Designing a minibinder for a pyrophosphokinase

The target is 2-amino-4-hydroxy-6-hydroxymethyldihydropteridine pyrophosphokinase from Marinifilaceae.

Target sequence: MAKVIFLIGGNLGDREQILKDSANYLEKDIGKVNQCSSIYETEPWGFEHELNFLNQVLAIETKLSPLEVLERTQSIEKIMGRIRKKNRYSERTIDIDILFYDSQIYHSDHLEIPHPRIQERMFALMPMNEILPDLVHPILNKTINELFNECQDKLEVKRFV

Starting binder sequence: SLREAIREVMESRLRGYERRDERFGPHGPIPVTLEADRDGNPGLLLRVTPEQREEARELIREFREIVRELREERARQ

Computed backbone of the complex, before any changes:
């Protein structure tokens, strides 16, 4: 069994429901959801009718390899894009990123674990820090809390209410 | 060798084909798993201790270089 950390996010349609549906697909197809962060929003900058991203972090226990996990997330993204297209939404409105796979390092053309530049992205660090502050980044050798405190990302990220 | 292991993985036509190996360095062995995606692209999976992070960086660099060289080799054929 491996612990996989996901970042799910979207900025189109019913964002909360999309996150909930994504978590349900992930649990069905990949494994049990053990931890789930609050939902976080980039602060709205939009002029009328623009939505900011909502992001959420999930920790899932799985028997799947990193490549199998990637295949399942890509399938889920495709399915959810097709459903929303059928309901007059855009072609794709959900992103499912693999942030960590245990404390292992994976490298290929199409998949890097830990996800690149986590340390530069407050929208990933803030939800991770909520549920996994002591998780150690295997390359940077720092906890998530340390990375969160060092992050210089200027993007405003707030808990979604 | 790592080069031959990567070649084997790249030449496999089987999804989920994997090869396990070890690399040795000043801080002990580093378990290495090589696997192929459905398109034949190789991936490198490592488990390292904090003391082995420099060795991990070197191994990733070596992996990238070998993959690039093997792709150039095939392009000439």
């Amino acid at each position: 069994m491996a612990k996989v950390i996901f970042l799910i996010g979207g900025n189109l349609g019913d964002r909360e429901q999309i996150l909930k549906d994504s978590a349900n697909y992930l649990e069905k197809d990949i494994g049990k959801v053990n931890q789930c962060s609050s939902i976080y929003e980039t602060e709205p900058w939009g002029f009328e009718h623009e939505l900011n991203f909502l992001n959420q972090v999930l920790a899932i226990e799985t028997k799947l390899s990193p490549l199998e996990v990637l295949e399942r997330t890509q399938s889920i993204e495709k399915i959810m894009g097709r459903i929303r297209k059928k309901n007059r939404y855009s072609e794709r409105t959900i992103d499912i990123d693999i942030l960590f796979y245990d404390s292992q390092i994976y490298h290929s053309d199409h998949l890097e674990i830990p996800h690149p530049r986590i340390q530069e992205r407050m929208f990933a660090l803030m939800p991770m820090n909520e549920i996994l502050p002591d998780l150690v980044h295997p390359i940077l050798n720092k906890t998530i809390n340390e990375l969160f405190n060092e992050c210089q990302d200027k993007l405003e990220v707030k808990r979604f209410v | 060798s790592l080069r031959e292991a990567i070649r084997e993985v790249m030449e496999s036509r089987l999804r989920g084909y994997e090869r396990r190996d070890e690399r040795f360095g000043p801080h002990g062995p580093i378990p290495v798993t090589l696997e192929a995606d459905r398109d034949g692209n190789p991936g490198l999976l490592l488990r390292v201790t904090p003391e082995q992070r420099e060795e991990a960086r070197e191994l990733i660099r070596e992996f990238r270089e070998i993959v690039r060289e093997l792709r150039e080799e095939r392009a000439r054929q």

All structures and outcomes here are computed, and none has been confirmed by experiment.

Problem: Are the binder swaps N41->A, R47->K and V48->N predicted to undermine what the starting design, our first template, does well?

Solution: Yes, severely, and the mutant cannot be placed reliably on the target. In the template, R47 on strand 3 forms a salt bridge with target D102 and rests against target Q104, while N41 on that strand and V48 in the next loop only graze the target. Lysine keeps the positive charge, so charge alone seems insufficient to preserve the fit. The template stays.

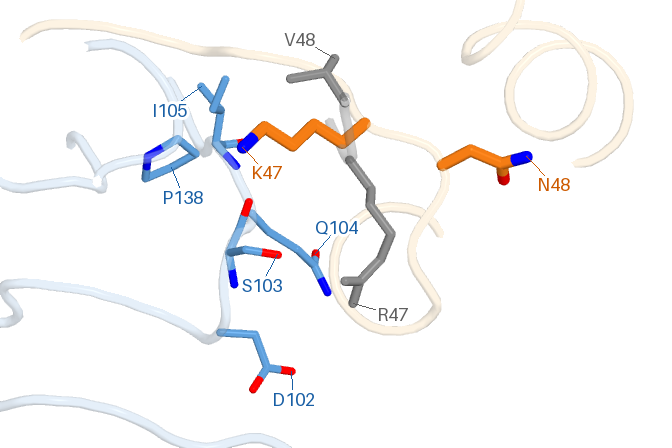
R47->K and V48->N are overlaid on the template's pose near target D102, Q104 and I105, with old side chains gray, new ones orange and target residues blue. In every panel, a dashed line is a polar contact in that particular model; the text counts only contacts that most of the models share.

Problem: Before I order R13->Q, R38->E and L44->I, do the predictions say they hurt binding?

Solution: No, they are predicted to help, and this mutant becomes the template. On strand 3, I44 keeps leucine's backbone hydrogen bond to target H107 and adds packing against it. Isoleucine's branched side chain suits strands, which may contribute. Binder E35 also gains a hydrogen bond to target Y106.

There are apparent costs. The loop swap R38->E turns a salt bridge with target E71 into a meeting of like charges, and binder R64 loses its hydrogen bond to target H107 and its salt bridge with target E112. Those links are evidently dispensable here. Loop position 13 makes no lasting contact either way.

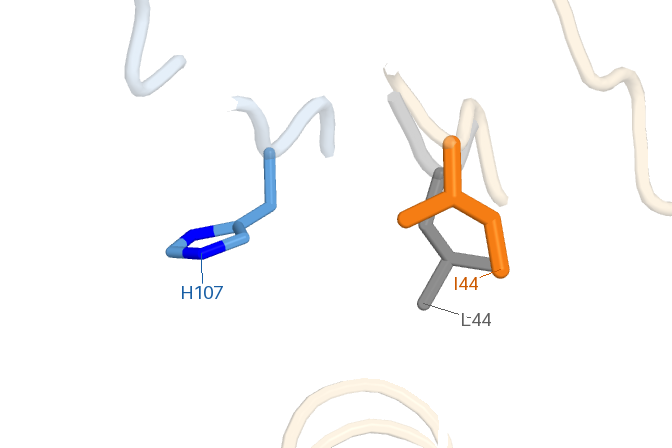
L44->I is shown beside target H107.

Problem: Would you classify predicted binding after L14->D and D39->N as increased, decreased or unchanged?

Solution: Increased, and both swaps join the template. Neither loop position holds a contact with the target before or after, but E35 on binder strand 2 gains a hydrogen bond to the backbone of target L67. The swaps may act indirectly, by shifting how the binder sits.

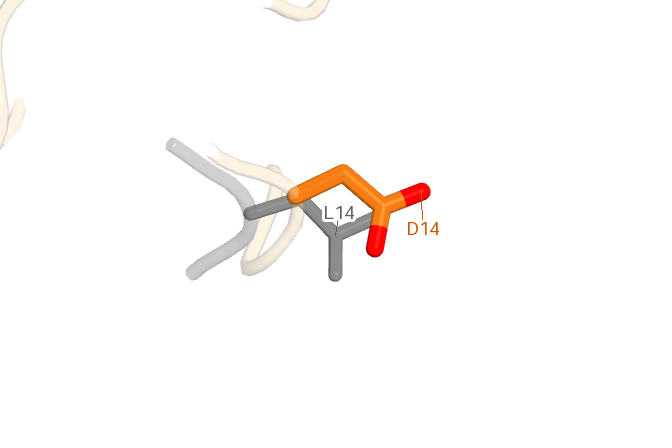
L14->D is shown, with no target residue close enough to draw.

Problem: Could you advise whether I44->M, L46->K and F63->N weaken or strengthen the predicted grip?

Solution: They weaken it greatly, leaving no dependable model of the complex. Binder I44 and L46 pair strand 3 with target H107 and I105 through backbone hydrogen bonds, and F63 on helix 2 leans on that same histidine. Such bonds need no particular side chain, but replacing hydrophobic residues with lysine and asparagine may unsettle the structure that aligns them. The template stands.

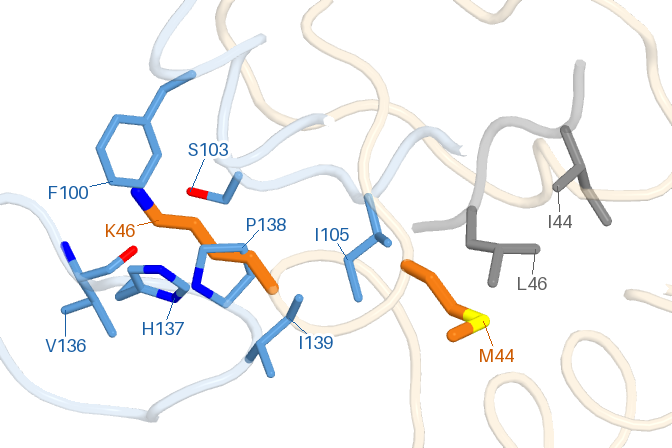
I44->M and L46->K are overlaid on the template's pose near target F100, I105 and P138.

Problem: What would you expect from E35->Q, A36->R, G43->A and F63->W?

Solution: Expect much weaker binding, with no convincing pose, so the template is kept. Binder E35 hydrogen-bonds to target S65, Y106 and the L67 backbone, and glutamine offers a different pattern of donors and acceptors. The other swaps add bulk at A36 near target L67, G43 along target Y106 to S108, and F63 against target H107. Altered bonding or crowding could be responsible.

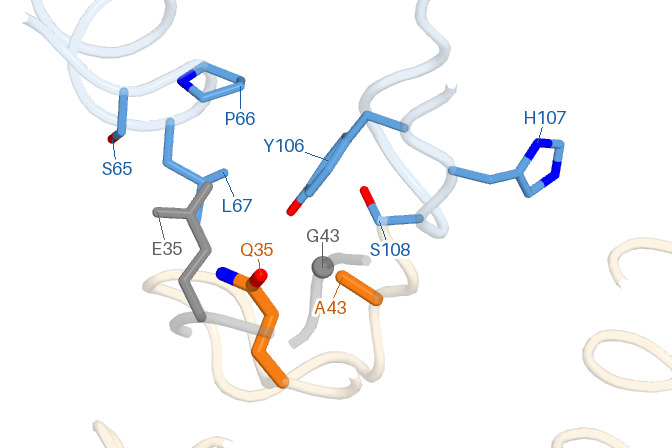
E35->Q and G43->A are shown with target S65, L67, Y106 and H107.

Problem: Do E18->R, R47->M and R53->Q undermine the template's predicted binding?

Solution: Yes, they undermine it, and they are dropped. On helix 2, R53 lies against target I139 and N141, whereas the shorter Q53 hydrogen-bonds to the backbone of target P138 and I139. M47 still packs against target Q104, and loop residue 18 remains peripheral, near target S65. The new hydrogen bonds may be a poor trade for arginine's packing.

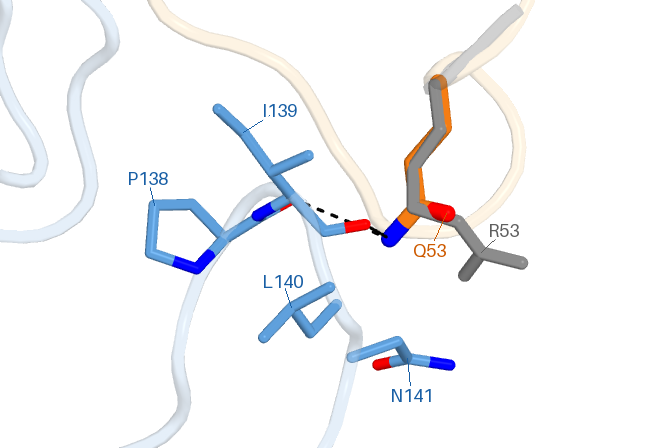
R53->Q is shown with target P138, I139 and N141.

Problem: I am considering L45->E, L46->I, V48->N and A56->W; are they predicted to hurt binding?

Solution: Yes, predicted binding suffers badly and the pose becomes uncertain. L45 on strand 3 nestles among target P66, Y101, Q104 and Y106, a largely nonpolar patch where burying glutamate would probably be costly. The other swaps reshape the strand-pairing L46, and make V48 polar and helix residue A56 bulky, both near target I105. None is kept.

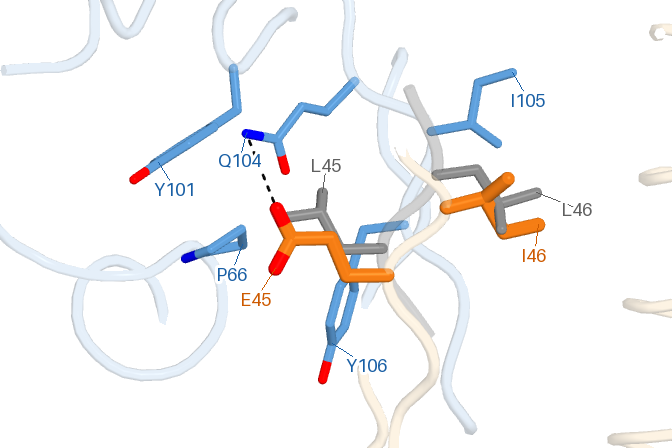
L45->E and L46->I are shown with target P66, Y101, I105 and Y106.

Problem: Is predicted binding increased, decreased or unchanged by E35->L, A36->V, L45->V and V48->I?

Solution: Sharply decreased, so the template stays. L35 keeps the packing on target L67 and Y106 but cannot make glutamate's hydrogen bonds. The shorter V45 no longer reaches target P66 or Y101. V36 has no lasting contact, and binder R47 loses its packing on target Q104. I48 does settle against target I105, but extra hydrophobic contact there apparently cannot offset the losses.

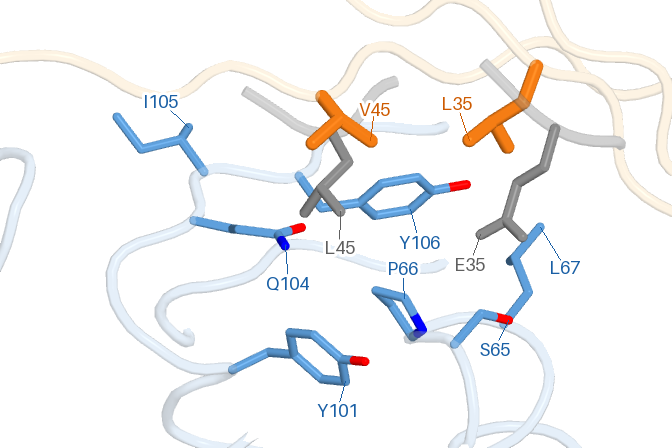
L45->V and E35->L are shown with target S65, P66, L67, Y101 and Y106.

Problem: Would D37->K and L46->K strengthen or weaken the modelled grip?

Solution: They weaken it severely, and no trustworthy pose emerges. D37 on strand 2 only skims target L67, E71 and H110, while L46 pairs with the backbone of target I105. This is the second heavy loss involving L46->K, suggesting that charge suits that position poorly, though the reversal at 37 may also count. The template is unchanged.

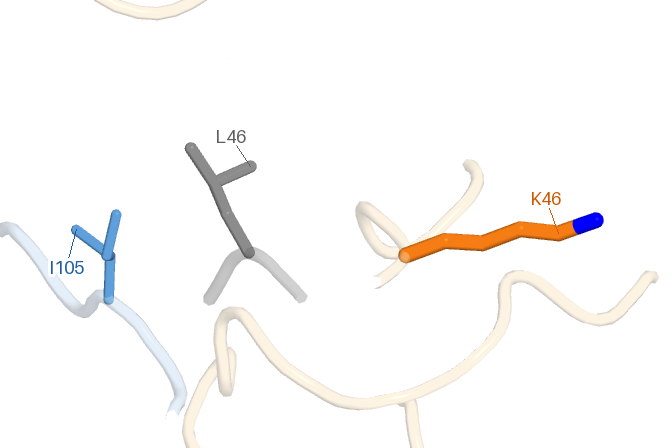
L46->K is overlaid on the template's pose beside target I105.

Problem: What should we expect if the binder receives A36->Q, G43->A, L45->I and F63->Y?

Solution: Expect far weaker binding, without a reliable placement, so all are discarded. Isoleucine is as hydrophobic as L45 but branches closer to the backbone, and may fit the patch around target Y106 differently. The other swaps enlarge A36 and G43, which lightly touch the target, and add a hydroxyl to F63 beside target H107. Chemically modest swaps can add up to a large predicted loss.

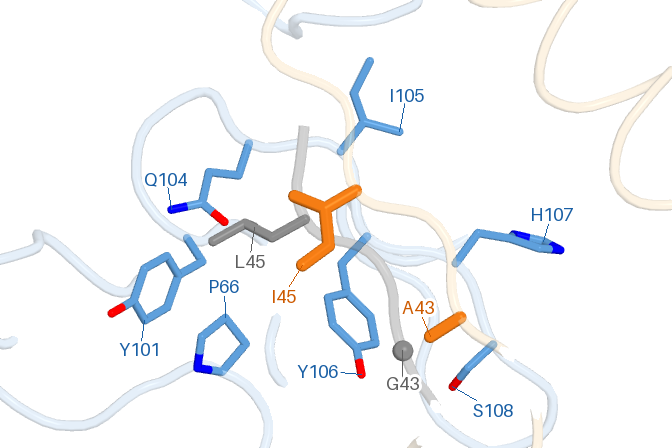
L45->I and G43->A are shown with target P66, Y101, Y106 and H107.

Problem: Are A36->S, N41->M and I60->V predicted to undermine the template's hold on the target?

Solution: Yes, greatly, and the template remains. Locally little changes: S36 brushes target L67, M41 brushes target D109, and V60 on helix 2 still packs against target H107. Elsewhere, binder E35 loses its hydrogen bonds to target S65 and L67, and binder R53 loses its packing on target I139. A shift in the binder's seating may be the cause.

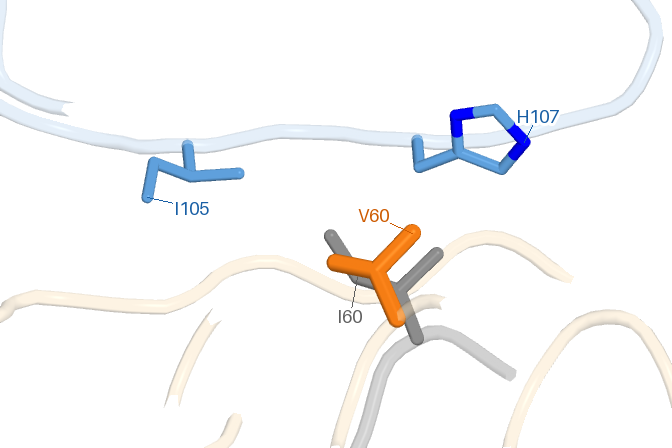
I60->V is shown with target I105 and H107.

Problem: Before Y17->F, E18->L, G25->M and R47->S go on the order sheet, do they hurt predicted binding?

Solution: No, they improve it, and this mutant becomes the template. Loop positions 17, 18 and 25 have no lasting target contact in the mutant. S47 only grazes target Q104, where arginine packed, and binder I44 loses its packing on target H107. The contacts do not explain the gain, but they show that a long, positive side chain at 47 is not required.

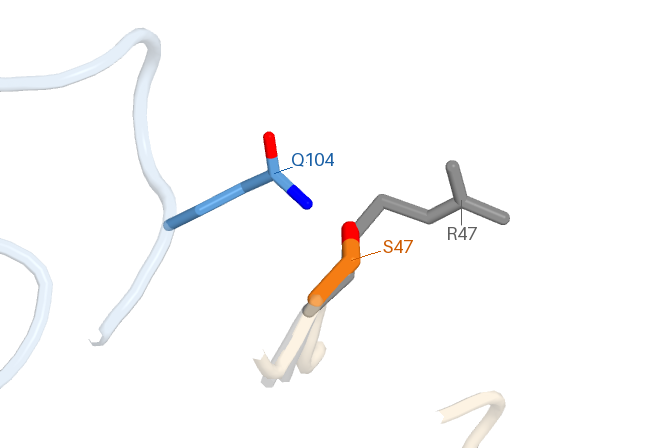
R47->S is shown beside target Q104.

Problem: How would you classify predicted binding with L45->F, R53->Y, I60->L and R64->A: increased, decreased or unchanged?

Solution: Heavily decreased, with no credible pose. Phenylalanine may be too large for the site L45 fills beside target Y101 and Y106. Helix 2 changes too, at R53 against target I139 and N141 and at I60 and R64 against target H107, so the blame cannot be assigned. We keep the template.

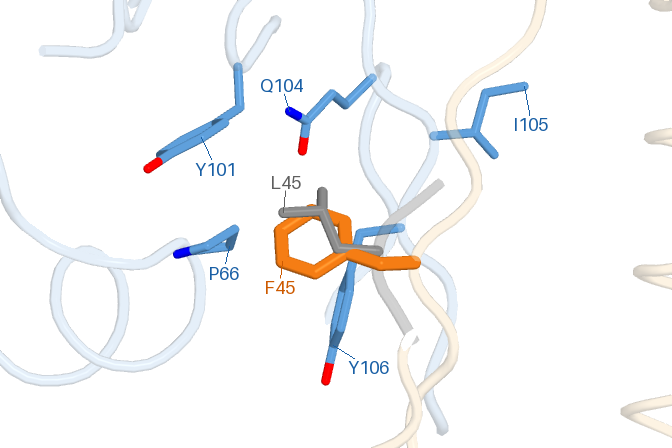
L45->F is shown with target P66, Y101, Q104 and Y106.

Problem: Can you tell me whether N41->A, L45->P, L46->V and R64->E weaken or strengthen the predicted grip?

Solution: They weaken it drastically, and the mutant finds no reliable position. Proline lacks a backbone NH and tends to distort strands, so at 45 it could disrupt the pairing with target I105 and H107 on either side. L46 also shrinks, R64 reverses charge beside target H107, and N41 loses its amide near target D109. The template stays.

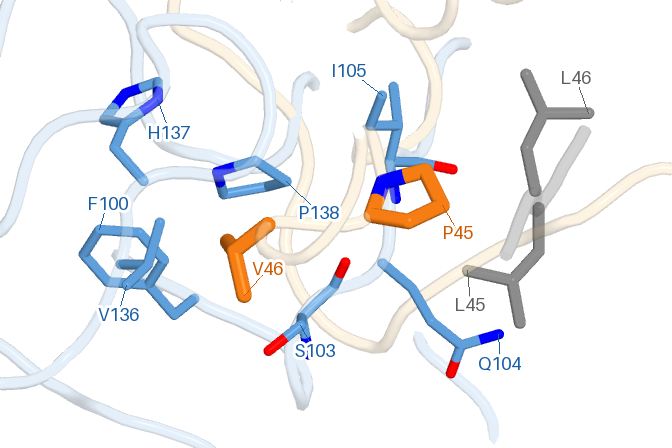
L45->P and L46->V are overlaid on the template's pose near target Q104, I105 and P138.

Problem: What would you expect from A36->V and A56->F?

Solution: Expect weaker binding, so neither is adopted. On helix 2, F56 packs against target I105 and I139, where alanine only grazed I105. Binder I44 and L46 gain packing on target H107 and I105, respectively, while V36 remains a light touch on target L67. More contact does not ensure a better prediction; the added bulk may introduce strain.

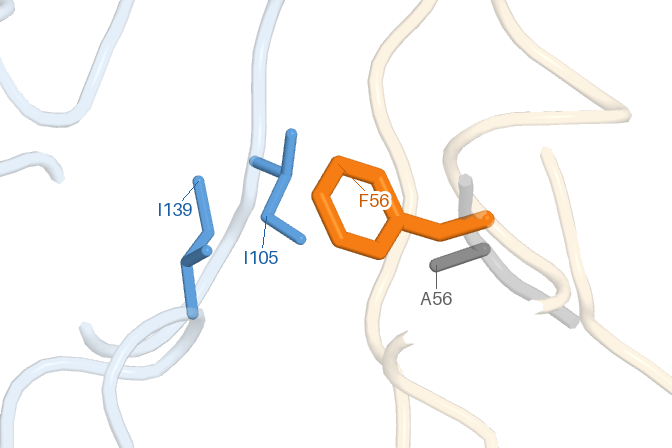
A56->F is shown with target I105 and I139.

Problem: Do F63->H and R64->N undermine the template's modelled binding?

Solution: Yes, they do, and the template is retained. Both original helix 2 residues press against target H107. H63 makes only a glancing contact, and N64 substitutes a hydrogen bond for packing. This suggests that the target histidine is better served by broad side-chain cover than by smaller polar partners.

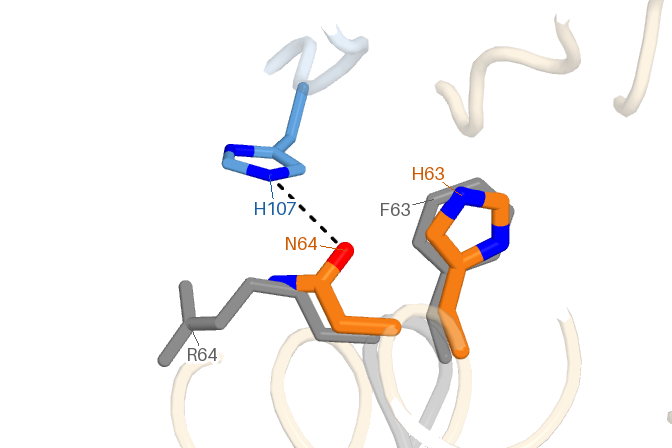
R64->N and F63->H are shown beside target H107.

Problem: If I order E35->W, D37->S and S47->G, should I expect binding to suffer?

Solution: Yes, the predicted loss is large and the pose is in doubt. Tryptophan cannot reproduce the bonds from E35's carboxylate to target S65, L67 and Y106. Serine shortens D37, which now packs against target L67, and glycine at 47, near target Q104, may loosen strand 3. The swaps are dropped.

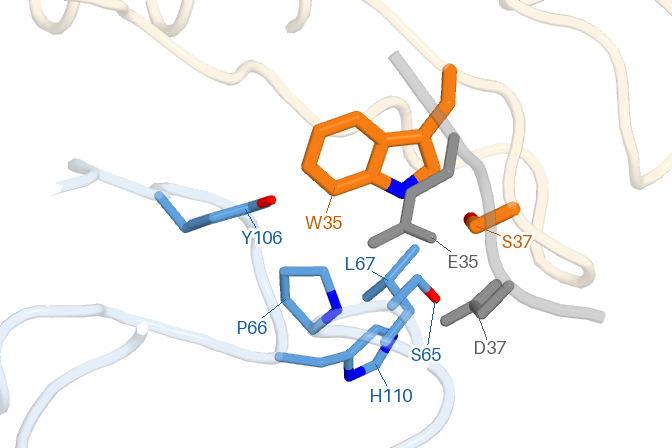
E35->W and D37->S are shown with target S65, L67, Y106 and H110.

Problem: Do P42->A and L45->V leave predicted binding increased, decreased or unchanged?

Solution: Greatly decreased, with no dependable pose, so the template stays. P42 on strand 3 only brushes target H107 to D109, but its rigid ring may help shape the strand. Valine at 45 fell short of target P66 and Y101 in an earlier mutant, and may again underfill that patch.

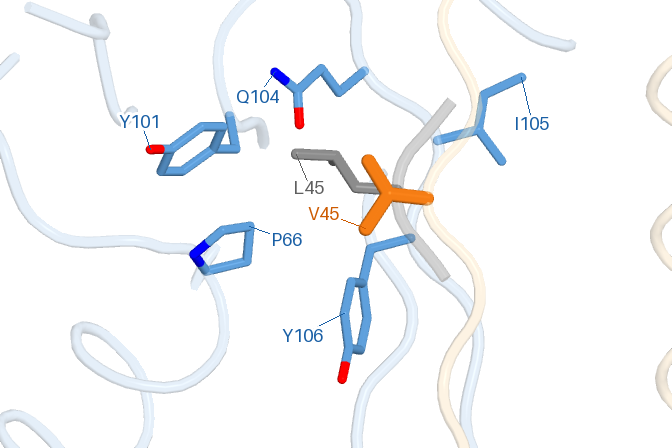
L45->V is shown with target P66, Y101, Q104 and Y106.

Problem: Could you advise whether E35->K and A36->L strengthen or weaken the predicted grip?

Solution: They weaken it greatly, and the complex cannot be modelled with confidence. On strand 2, lysine replaces E35's hydrogen-bond acceptors with a positively charged donor, probably breaking its links to target S65, L67 and Y106. Leucine adds bulk at 36 beside target L67. The template stands.

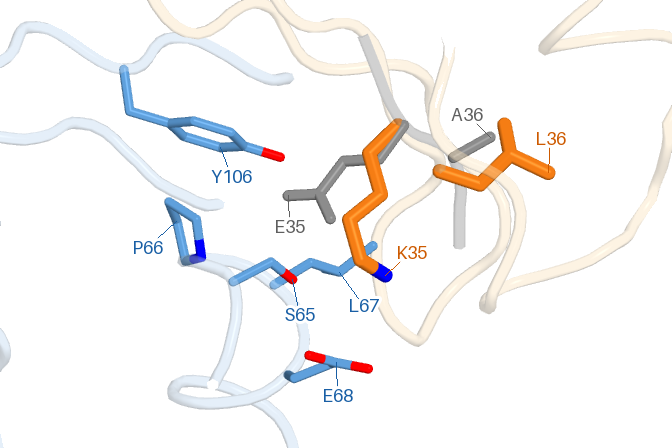
E35->K and A36->L are overlaid on the template's pose near target S65, L67 and Y106.

The best design overall is the twelfth mutant, which carries R13->Q, L14->D, Y17->F, E18->L, G25->M, R38->E, D39->N, L44->I and R47->S. It is predicted to bind far better than the starting design, with a confidently modelled interface.

Final binder sequence: SLREAIREVMESQDRGFLRRDERFMPHGPIPVTLEADENGNPGILLSVTPEQREEARELIREFREIVRELREERARQ

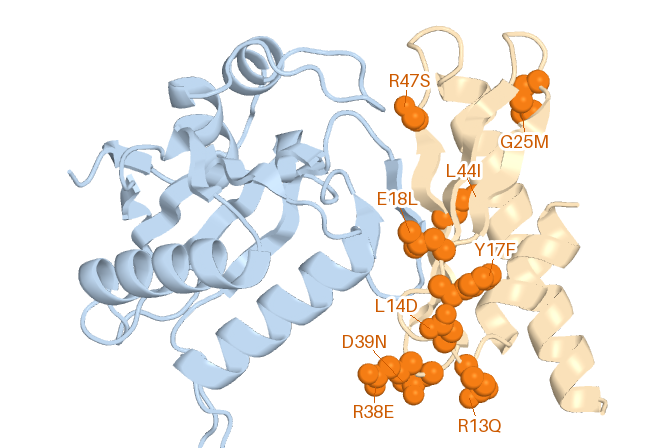
The whole final complex shows the target in pale blue and the binder in pale orange, with side chains that differ from the start as orange spheres.

The predictions favor a binder strand paired with the target's strand, with hydrophobic I44 and L46 making backbone hydrogen bonds to target H107 and I105. Between them they favor leucine at 45, filling the patch of target P66, Y101, Q104 and Y106. On strand 2 they favor glutamate at 35, bonded to target S65, L67 and Y106, with D37 resting on target L67. Every mutant that replaced E35, L45 or L46 fared far worse, though always with other swaps present.

On helix 2, the favored design covers target H107 with hydrophobic I60 and F63 and the long R64, lays R53 against target I139 and N141, and pairs R71 with target D109 in a salt bridge. The starting salt bridges from binder positions 38, 47 and 64 appear optional, and the gains all came in mutants that included loop swaps away from the interface. The predictions argue against charge or proline at 45, charge at 46, added bulk at 36, 43 and 56, and trading the helix's packing for smaller polar side chains.